A phenylalanine sits on a helix at one edge of this site, in a patch of leucines, a valine and glycines bordered by polar loops. The target is armadillo repeat-containing protein 1 from the turkey, Meleagris gallopavo, possibly just one domain of it, and the binder is a nanobody.

Target sequence: MNSTMSEEPDALSVVNQLRDLAADPLNRRAIVQDQGCLPGLILFLDHPSPPVVHSALLALRYLAECRANREKMKGELGMMLSLQNVIQK

Starting nanobody: QVQLVESGGGLVQAGGSLRLSCAASGFTVGNYLMYWYRQAPGKEREWVAAIFASGGKTEYADSVKGRFTISRDNAKNTVYLQMNSLKPEDTAVYYCYVLSGGEYWGQGTQVTVSA

The two are predicted to dock like this:
Amino acid sequence: MNSTMSEEPDALSVVNQLRDLAADPLNRRAIVQDQGCLPGLILFLDHPSPPVVHSALLALRYLAECRANREKMKGELGMMLSLQNVIQK
Amino acid sequence: QVQLVESGGGLVQAGGSLRLSCAASGFTVGNYLMYWYRQAPGKEREWVAAIFASGGKTEYADSVKGRFTISRDNAKNTVYLQMNSLKPEDTAVYYCYVLSGGEYWGQGTQVTVSA
């Protein structure tokens, strides 16, 4: 709870770039195996800006298309996910 | 404590070159996707380049492809941006960025390209 997230323009630029990288199937394993990207995307799910949250969810969805990623993603999402906003987007 | 410190900015004539450095502490650069961003006066920050942790694959914004090269030296825990064929529209503050338990931006280094 100690991170101060960037304002919407900067946060959106970062999360959109991660989403675009994740859209390429060849990047998906590398992104999830990176030590910061998955936790960072989960952090963006708590961002107050709906476009930032939407792009983070889409990035996570792309990453889950790689079956080898799913167990690590399940562990990270289950431990860090806020219940509040993910349901209604 | 994660910290990023950029250096190497300056004034250069169009067509010239600069190499920016981003010295990192509190994490190992080789384990993280590392980014360069830039912000021109009156504009939003824009992505410039990224280097993947695994394999060192690089990605670039269309506006800099073929002119800029991102690289890293894991022994020095430092990321670089080699900028060639500089144009006045490259004038901006350049920032290093990482996601490592949170968002971390460096303080920025000014690059000014004169016509």

Every structure and binding outcome here is computed from a model, and none is measured. Numbering runs sequentially along each chain, without an antibody scheme. Each step edits the nanobody and is compared with the current lead, which at first is the starting design.

Should we worry about binding if F becomes M at position 52? No, the edit is predicted to enhance it. In CDR2, F52 rests against the target's L21, N27, A30 and I31. M52 keeps all but L21, which the binder's L33 picks up. The binder's Y35 also gains contact with target Q17, and its Y37 forms a hydrogen bond to the backbone of target S13. A flexible hydrophobic chain may let these neighbours settle closer than a rigid ring does. This variant becomes the current lead.

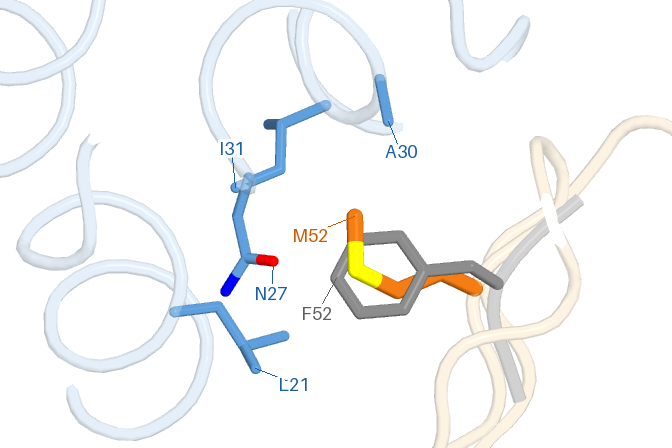
F to M at position 52, with the old side chain in gray, the new one in orange and target residues L21, N27, A30 and I31 in blue. These views use one predicted model apiece and draw its polar contacts as dashes; the description keeps to bonds found in a majority of the models.

Is L to W at position 99 worth pursuing? No, predicted binding is far worse. L99, in CDR3, lies against G40 and F44 on a target helix, and with tryptophan the model finds no reliable binding arrangement. Glycine leaves a shallow space on a helix face, which plausibly takes a leucine but not a large double ring.

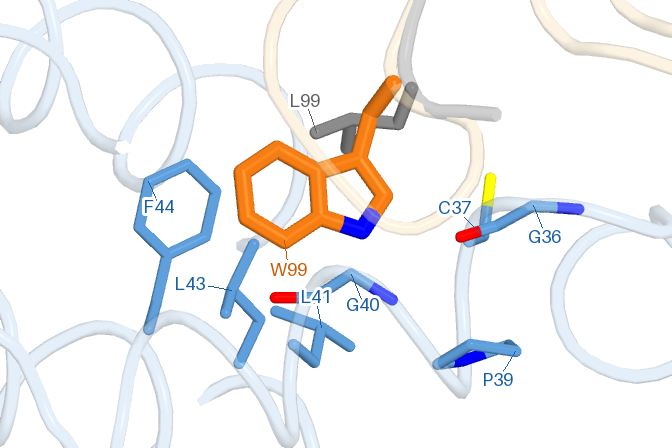
L to W at position 99, overlaid on the earlier pose near target G36, C37, G40, L43 and F44.

After E to S at position 103, which way does binding go? It goes down in the prediction. E103, in CDR3, hydrogen bonds to both the side chain and backbone of target S6 and lies against M5, S6 and F44. Serine only grazes this region, probably because it is too short to make those bonds. Elsewhere, the binder's Y37 loses contacts with target S13 and V14, and its E59 comes close to the like-charged target D24.

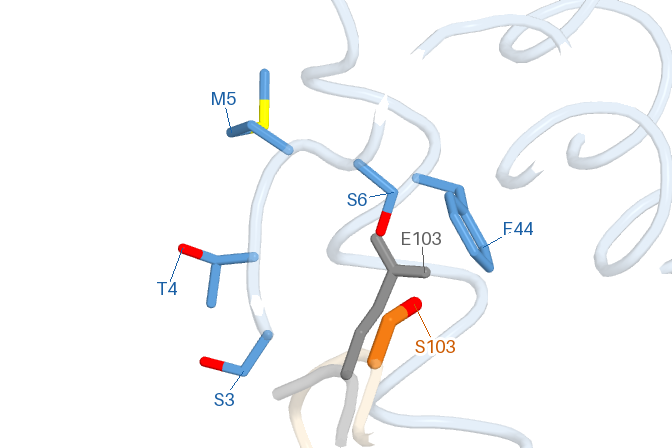
E to S at position 103, with target S3, T4, M5, S6 and F44.

Does Y to K at position 97 cost anything? Yes, a great deal of predicted binding is lost. Y97, at the base of CDR3, sits against the target's V14, whereas the lysine variant cannot be placed on the target with confidence. A flexible, charged chain is likely a poor replacement for a ring covering a hydrophobic valine.

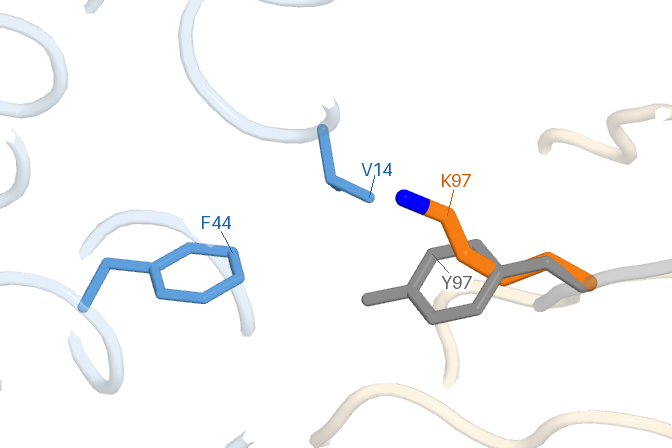
Y to K at position 97, overlaid on the earlier pose beside target V14 and F44.

How does N to S at position 31 change binding? It leaves predicted binding about as it is. N31, in CDR1, touches target Q35 and shares a backbone-to-backbone hydrogen bond with it. Serine keeps both interactions, which suggests that the asparagine's amide adds little. With no clear gain, the current lead keeps N31.

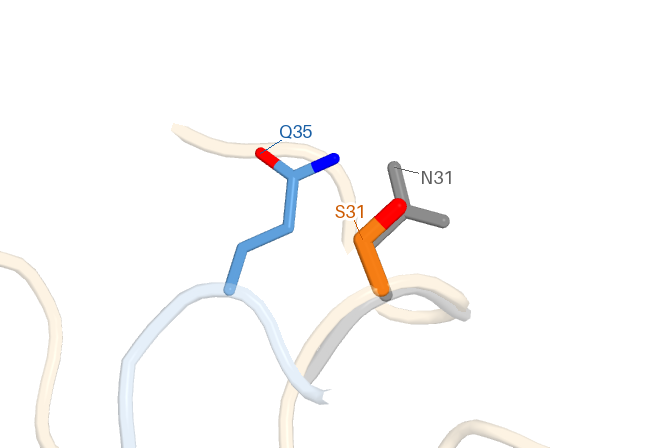
N to S at position 31, next to target Q35.

Does L to I at position 99 strengthen binding? No, it is expected to get weaker. Leucine reaches the target's G40 and F44, but isoleucine keeps only F44, and the binder's E59 again nears target D24. The two side chains are equally large and similarly hydrophobic, so shape is the likely issue: isoleucine branches next to the backbone and seems to cover the space over G40 less well.

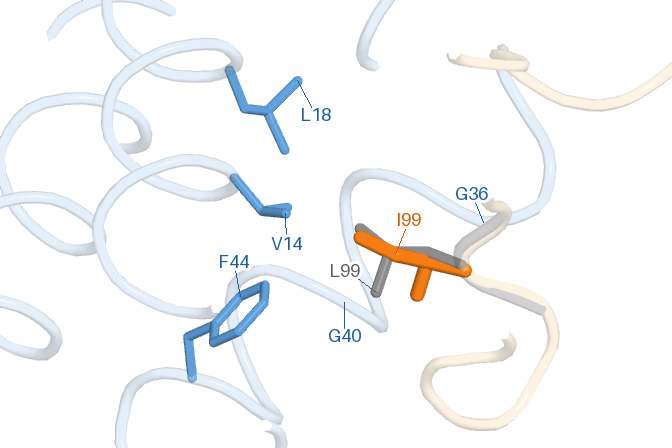
L to I at position 99, among target V14, L18, G36, G40 and F44.

Is N to Y at position 31 a concern for binding? Yes, binding is predicted to worsen sharply. The asparagine's backbone bond and contact with target Q35 give way to a model with no dependable pose. Since serine is tolerated here, bulk is a reasonable suspect: a large ring may keep the two backbones from meeting.

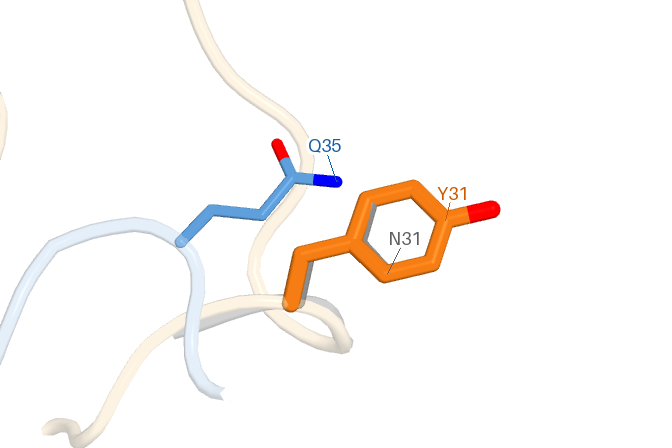
N to Y at position 31, overlaid on the earlier pose by target Q35.

Is there a case for Y to N at position 32? No, the variant is predicted to bind far worse. Y32, in CDR1, lies against Q35 and G36 in a target loop. With asparagine, the position of the whole nanobody becomes uncertain. The ring may supply a flat surface against this loop that a small amide cannot.

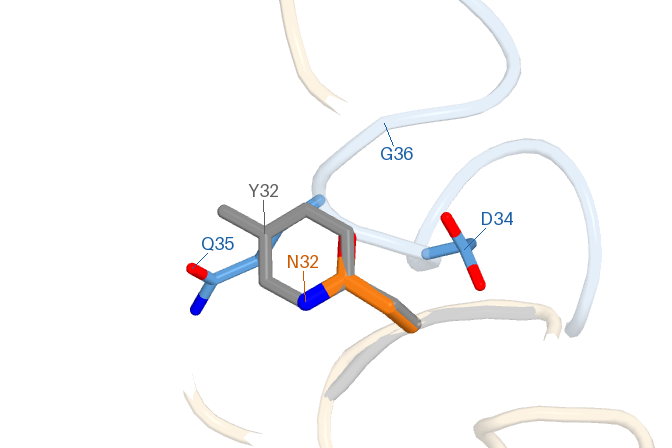
Y to N at position 32, overlaid on the earlier pose with target D34, Q35 and G36.

With L to G at position 99, does binding rise or fall? In the model it falls steeply. Glycine removes the side chain that meets target G40 and F44, and no convincing complex emerges. It probably leaves a gap and may also loosen CDR3. With larger, smaller and differently branched residues all faring worse, this spot appears to need a close fit.

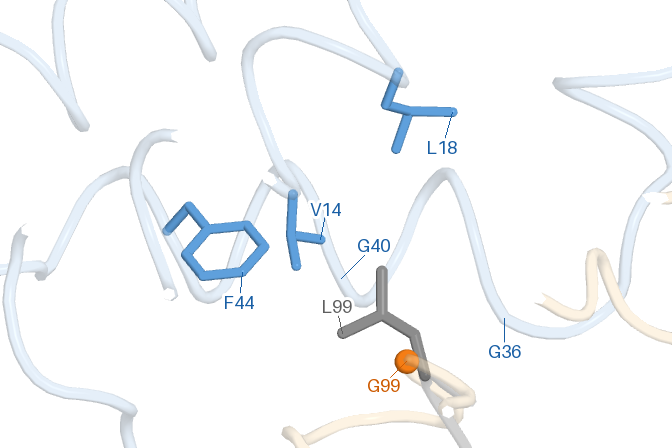
L to G at position 99, overlaid on the earlier pose among target V14, L18, G36, G40 and F44.

Is there a price for L to V at position 33? Yes, the predicted loss of binding is large. L33, in CDR1, contacts the target's L21 and C37 while its backbone hydrogen bonds to D34. The valine variant has no trustworthy docked position. Valine is still hydrophobic, but it is one carbon shorter and may fail to span the distance between L21 and C37.

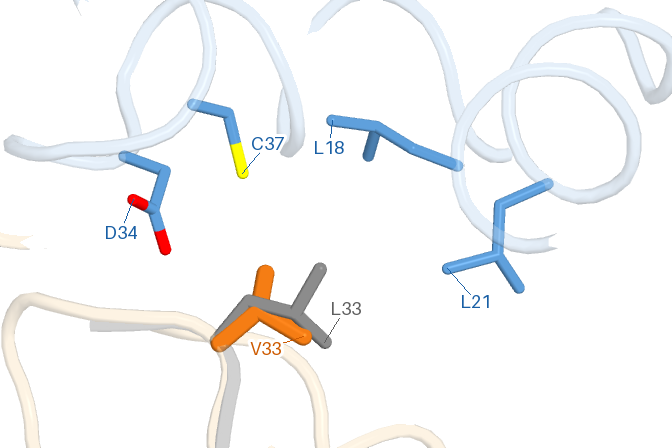
L to V at position 33, overlaid on the earlier pose with target L18, L21, D34 and C37.

What does Y to H at position 32 do to binding? It boosts predicted binding. Tyrosine touches target Q35 and G36, while histidine touches only Q35, so the contacts alone do not explain the gain. Given the result with asparagine, one reading is that a flat ring matters here and that a compact one suits this polar loop better. The variant, carrying M52 and H32, becomes the current lead.

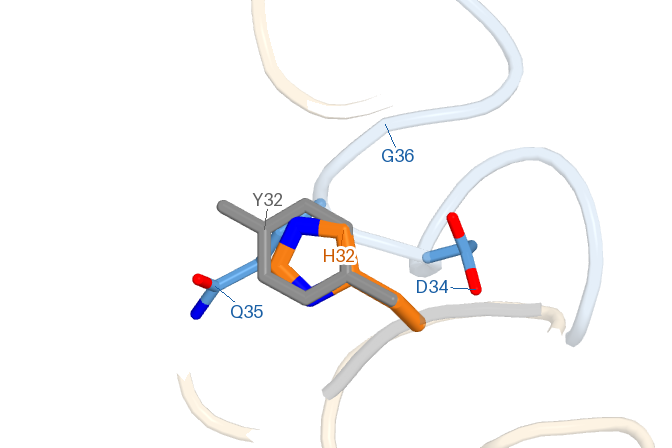
Y to H at position 32, beside target D34, Q35 and G36.

Does Y to R at position 104 make binding any stronger? No, it stays about the same in the prediction. Neither residue makes a lasting contact with the target from this CDR3 position, which may be why the new charge matters so little. The binder's Y35 gains a hydrogen bond to the backbone of target L18 without a clear benefit, and the edit is not carried forward.

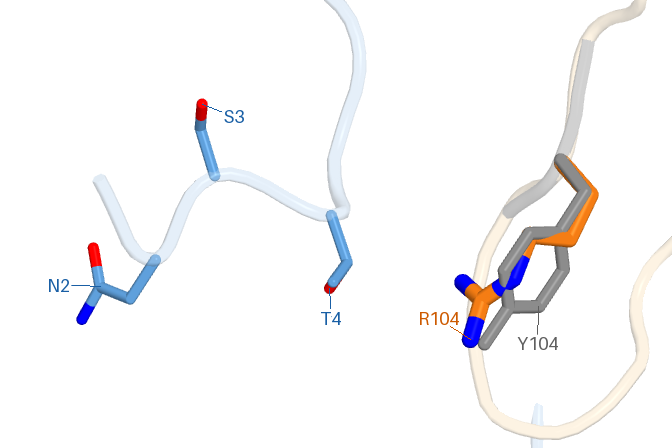
Y to R at position 104, shown with target N2, S3 and T4.

Need we worry about L to A at position 33? Yes, predicted binding is much poorer. Where leucine bridges target L21 and C37, alanine offers only a methyl group, and the model cannot settle on a pose. Alanine could in principle still make the backbone bond to target D34, so this step and the valine step both point to the reach of the side chain.

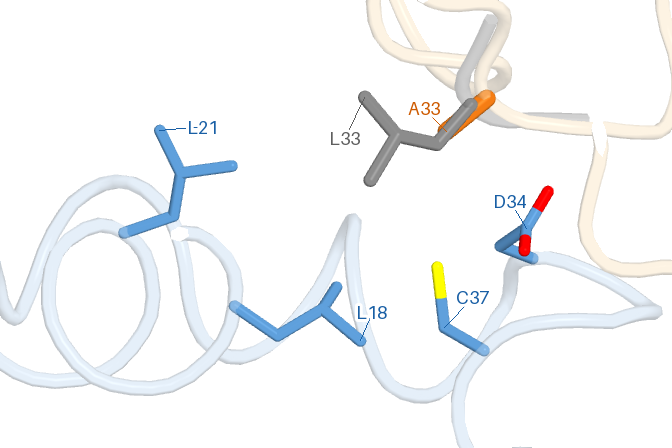
L to A at position 33, overlaid on the earlier pose with target L18, L21, D34 and C37.

Is E to I at position 103 worth taking further? No, it is expected to bind far worse. Isoleucine keeps the contact with target F44 but loses M5 and both hydrogen bonds to S6. The binder's W105 also loses its bond to S6, and the binder's E44 leaves target P9. Together with the serine result, this suggests that the position needs both length and a hydrogen-bonding tip to hold the target's N-terminal loop.

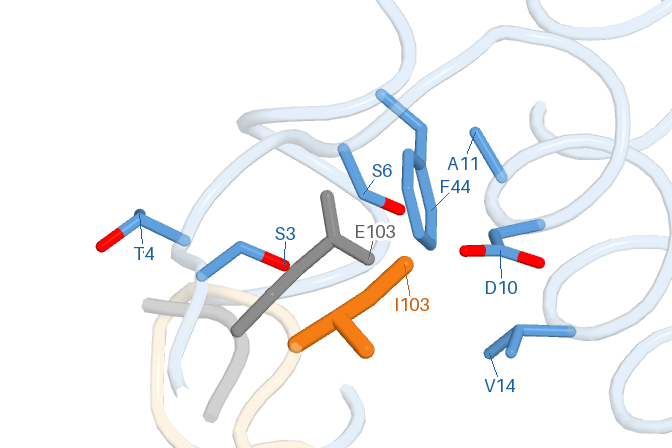
E to I at position 103, with target S6, D10, A11, V14 and F44.

Where does binding go after Y to F at position 97? It goes down, according to the model. Both rings lie against target V14, and the hydroxyl that is removed has no identified bond to the target. The binder's E59 does come near the like-charged target D24, but the local contacts leave the loss unexplained. The ring alone seems able to preserve a pose, as lysine does not, without matching tyrosine.

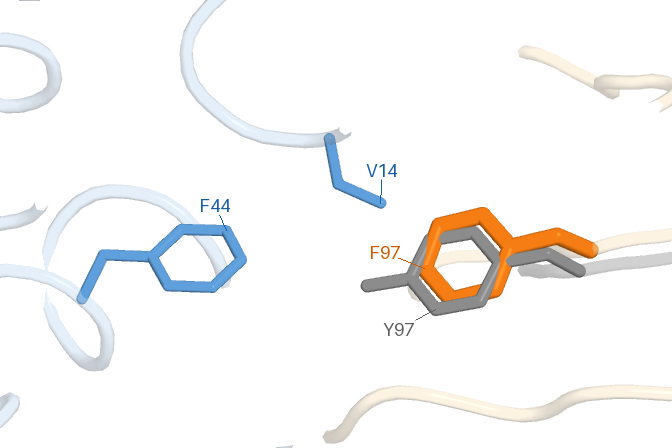
Y to F at position 97, beside target V14 and F44.

Does M to F at position 52 cost any binding? Yes, some predicted binding is lost. Restoring the original residue regains its contact with target L21 alongside N27, A30 and I31. However, the binder's L33 loses L21, its Y35 loses target Q17, and its Y37 loses a hydrogen bond to target S13. This mirrors the first step, now with H32 present, and supports the idea that methionine helps through its neighbours. The current lead keeps M52.

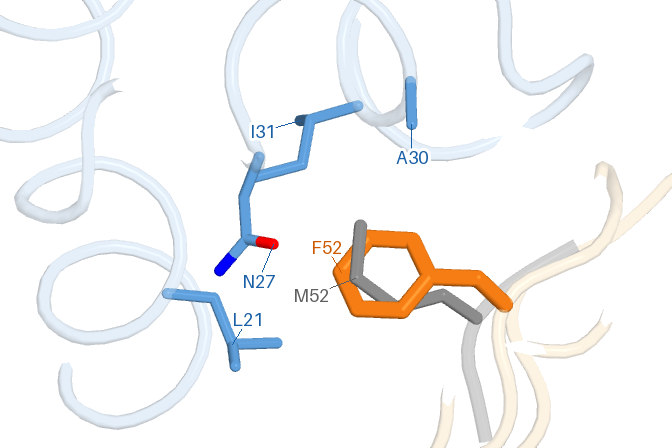
M to F at position 52, with target L21, N27, A30 and I31.

The best design overall carries two edits, F to M at position 52 and Y to H at position 32. Its modelled interface is confident, and its predicted binding is far better than that of the start.

Final nanobody: QVQLVESGGGLVQAGGSLRLSCAASGFTVGNHLMYWYRQAPGKEREWVAAIMASGGKTEYADSVKGRFTISRDNAKNTVYLQMNSLKPEDTAVYYCYVLSGGEYWGQGTQVTVSA

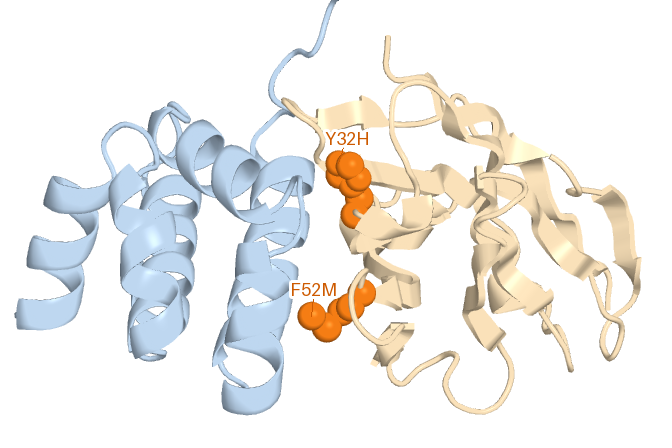
The whole final complex, with the target in pale blue, the binder in pale orange and the side chains that differ from the start as orange spheres.

For this target, the predictions favor closely fitted hydrophobic side chains on the helices: leucine at binder position 33 against L21 and C37, leucine at 99 over G40 and F44, methionine at 52 against N27, A30 and I31, and tyrosine at 97 on V14. At the target's loops they favor a small polar residue at 31 and histidine at 32, both meeting Q35, and glutamate at 103 bonding to S6. The binder's R45 and K57 add salt bridges to target D10 and D24, and its Y37 and W105 lie against V14, though no step tests these directly. Position 104 accepts tyrosine or arginine.

The predictions argue against shortening the side chain at 33, changing size or branching at 99, adding a bulky ring at 31 and removing the ring at 32. They also disfavor phenylalanine at 52, lysine or phenylalanine at 97, and short or nonpolar residues at 103.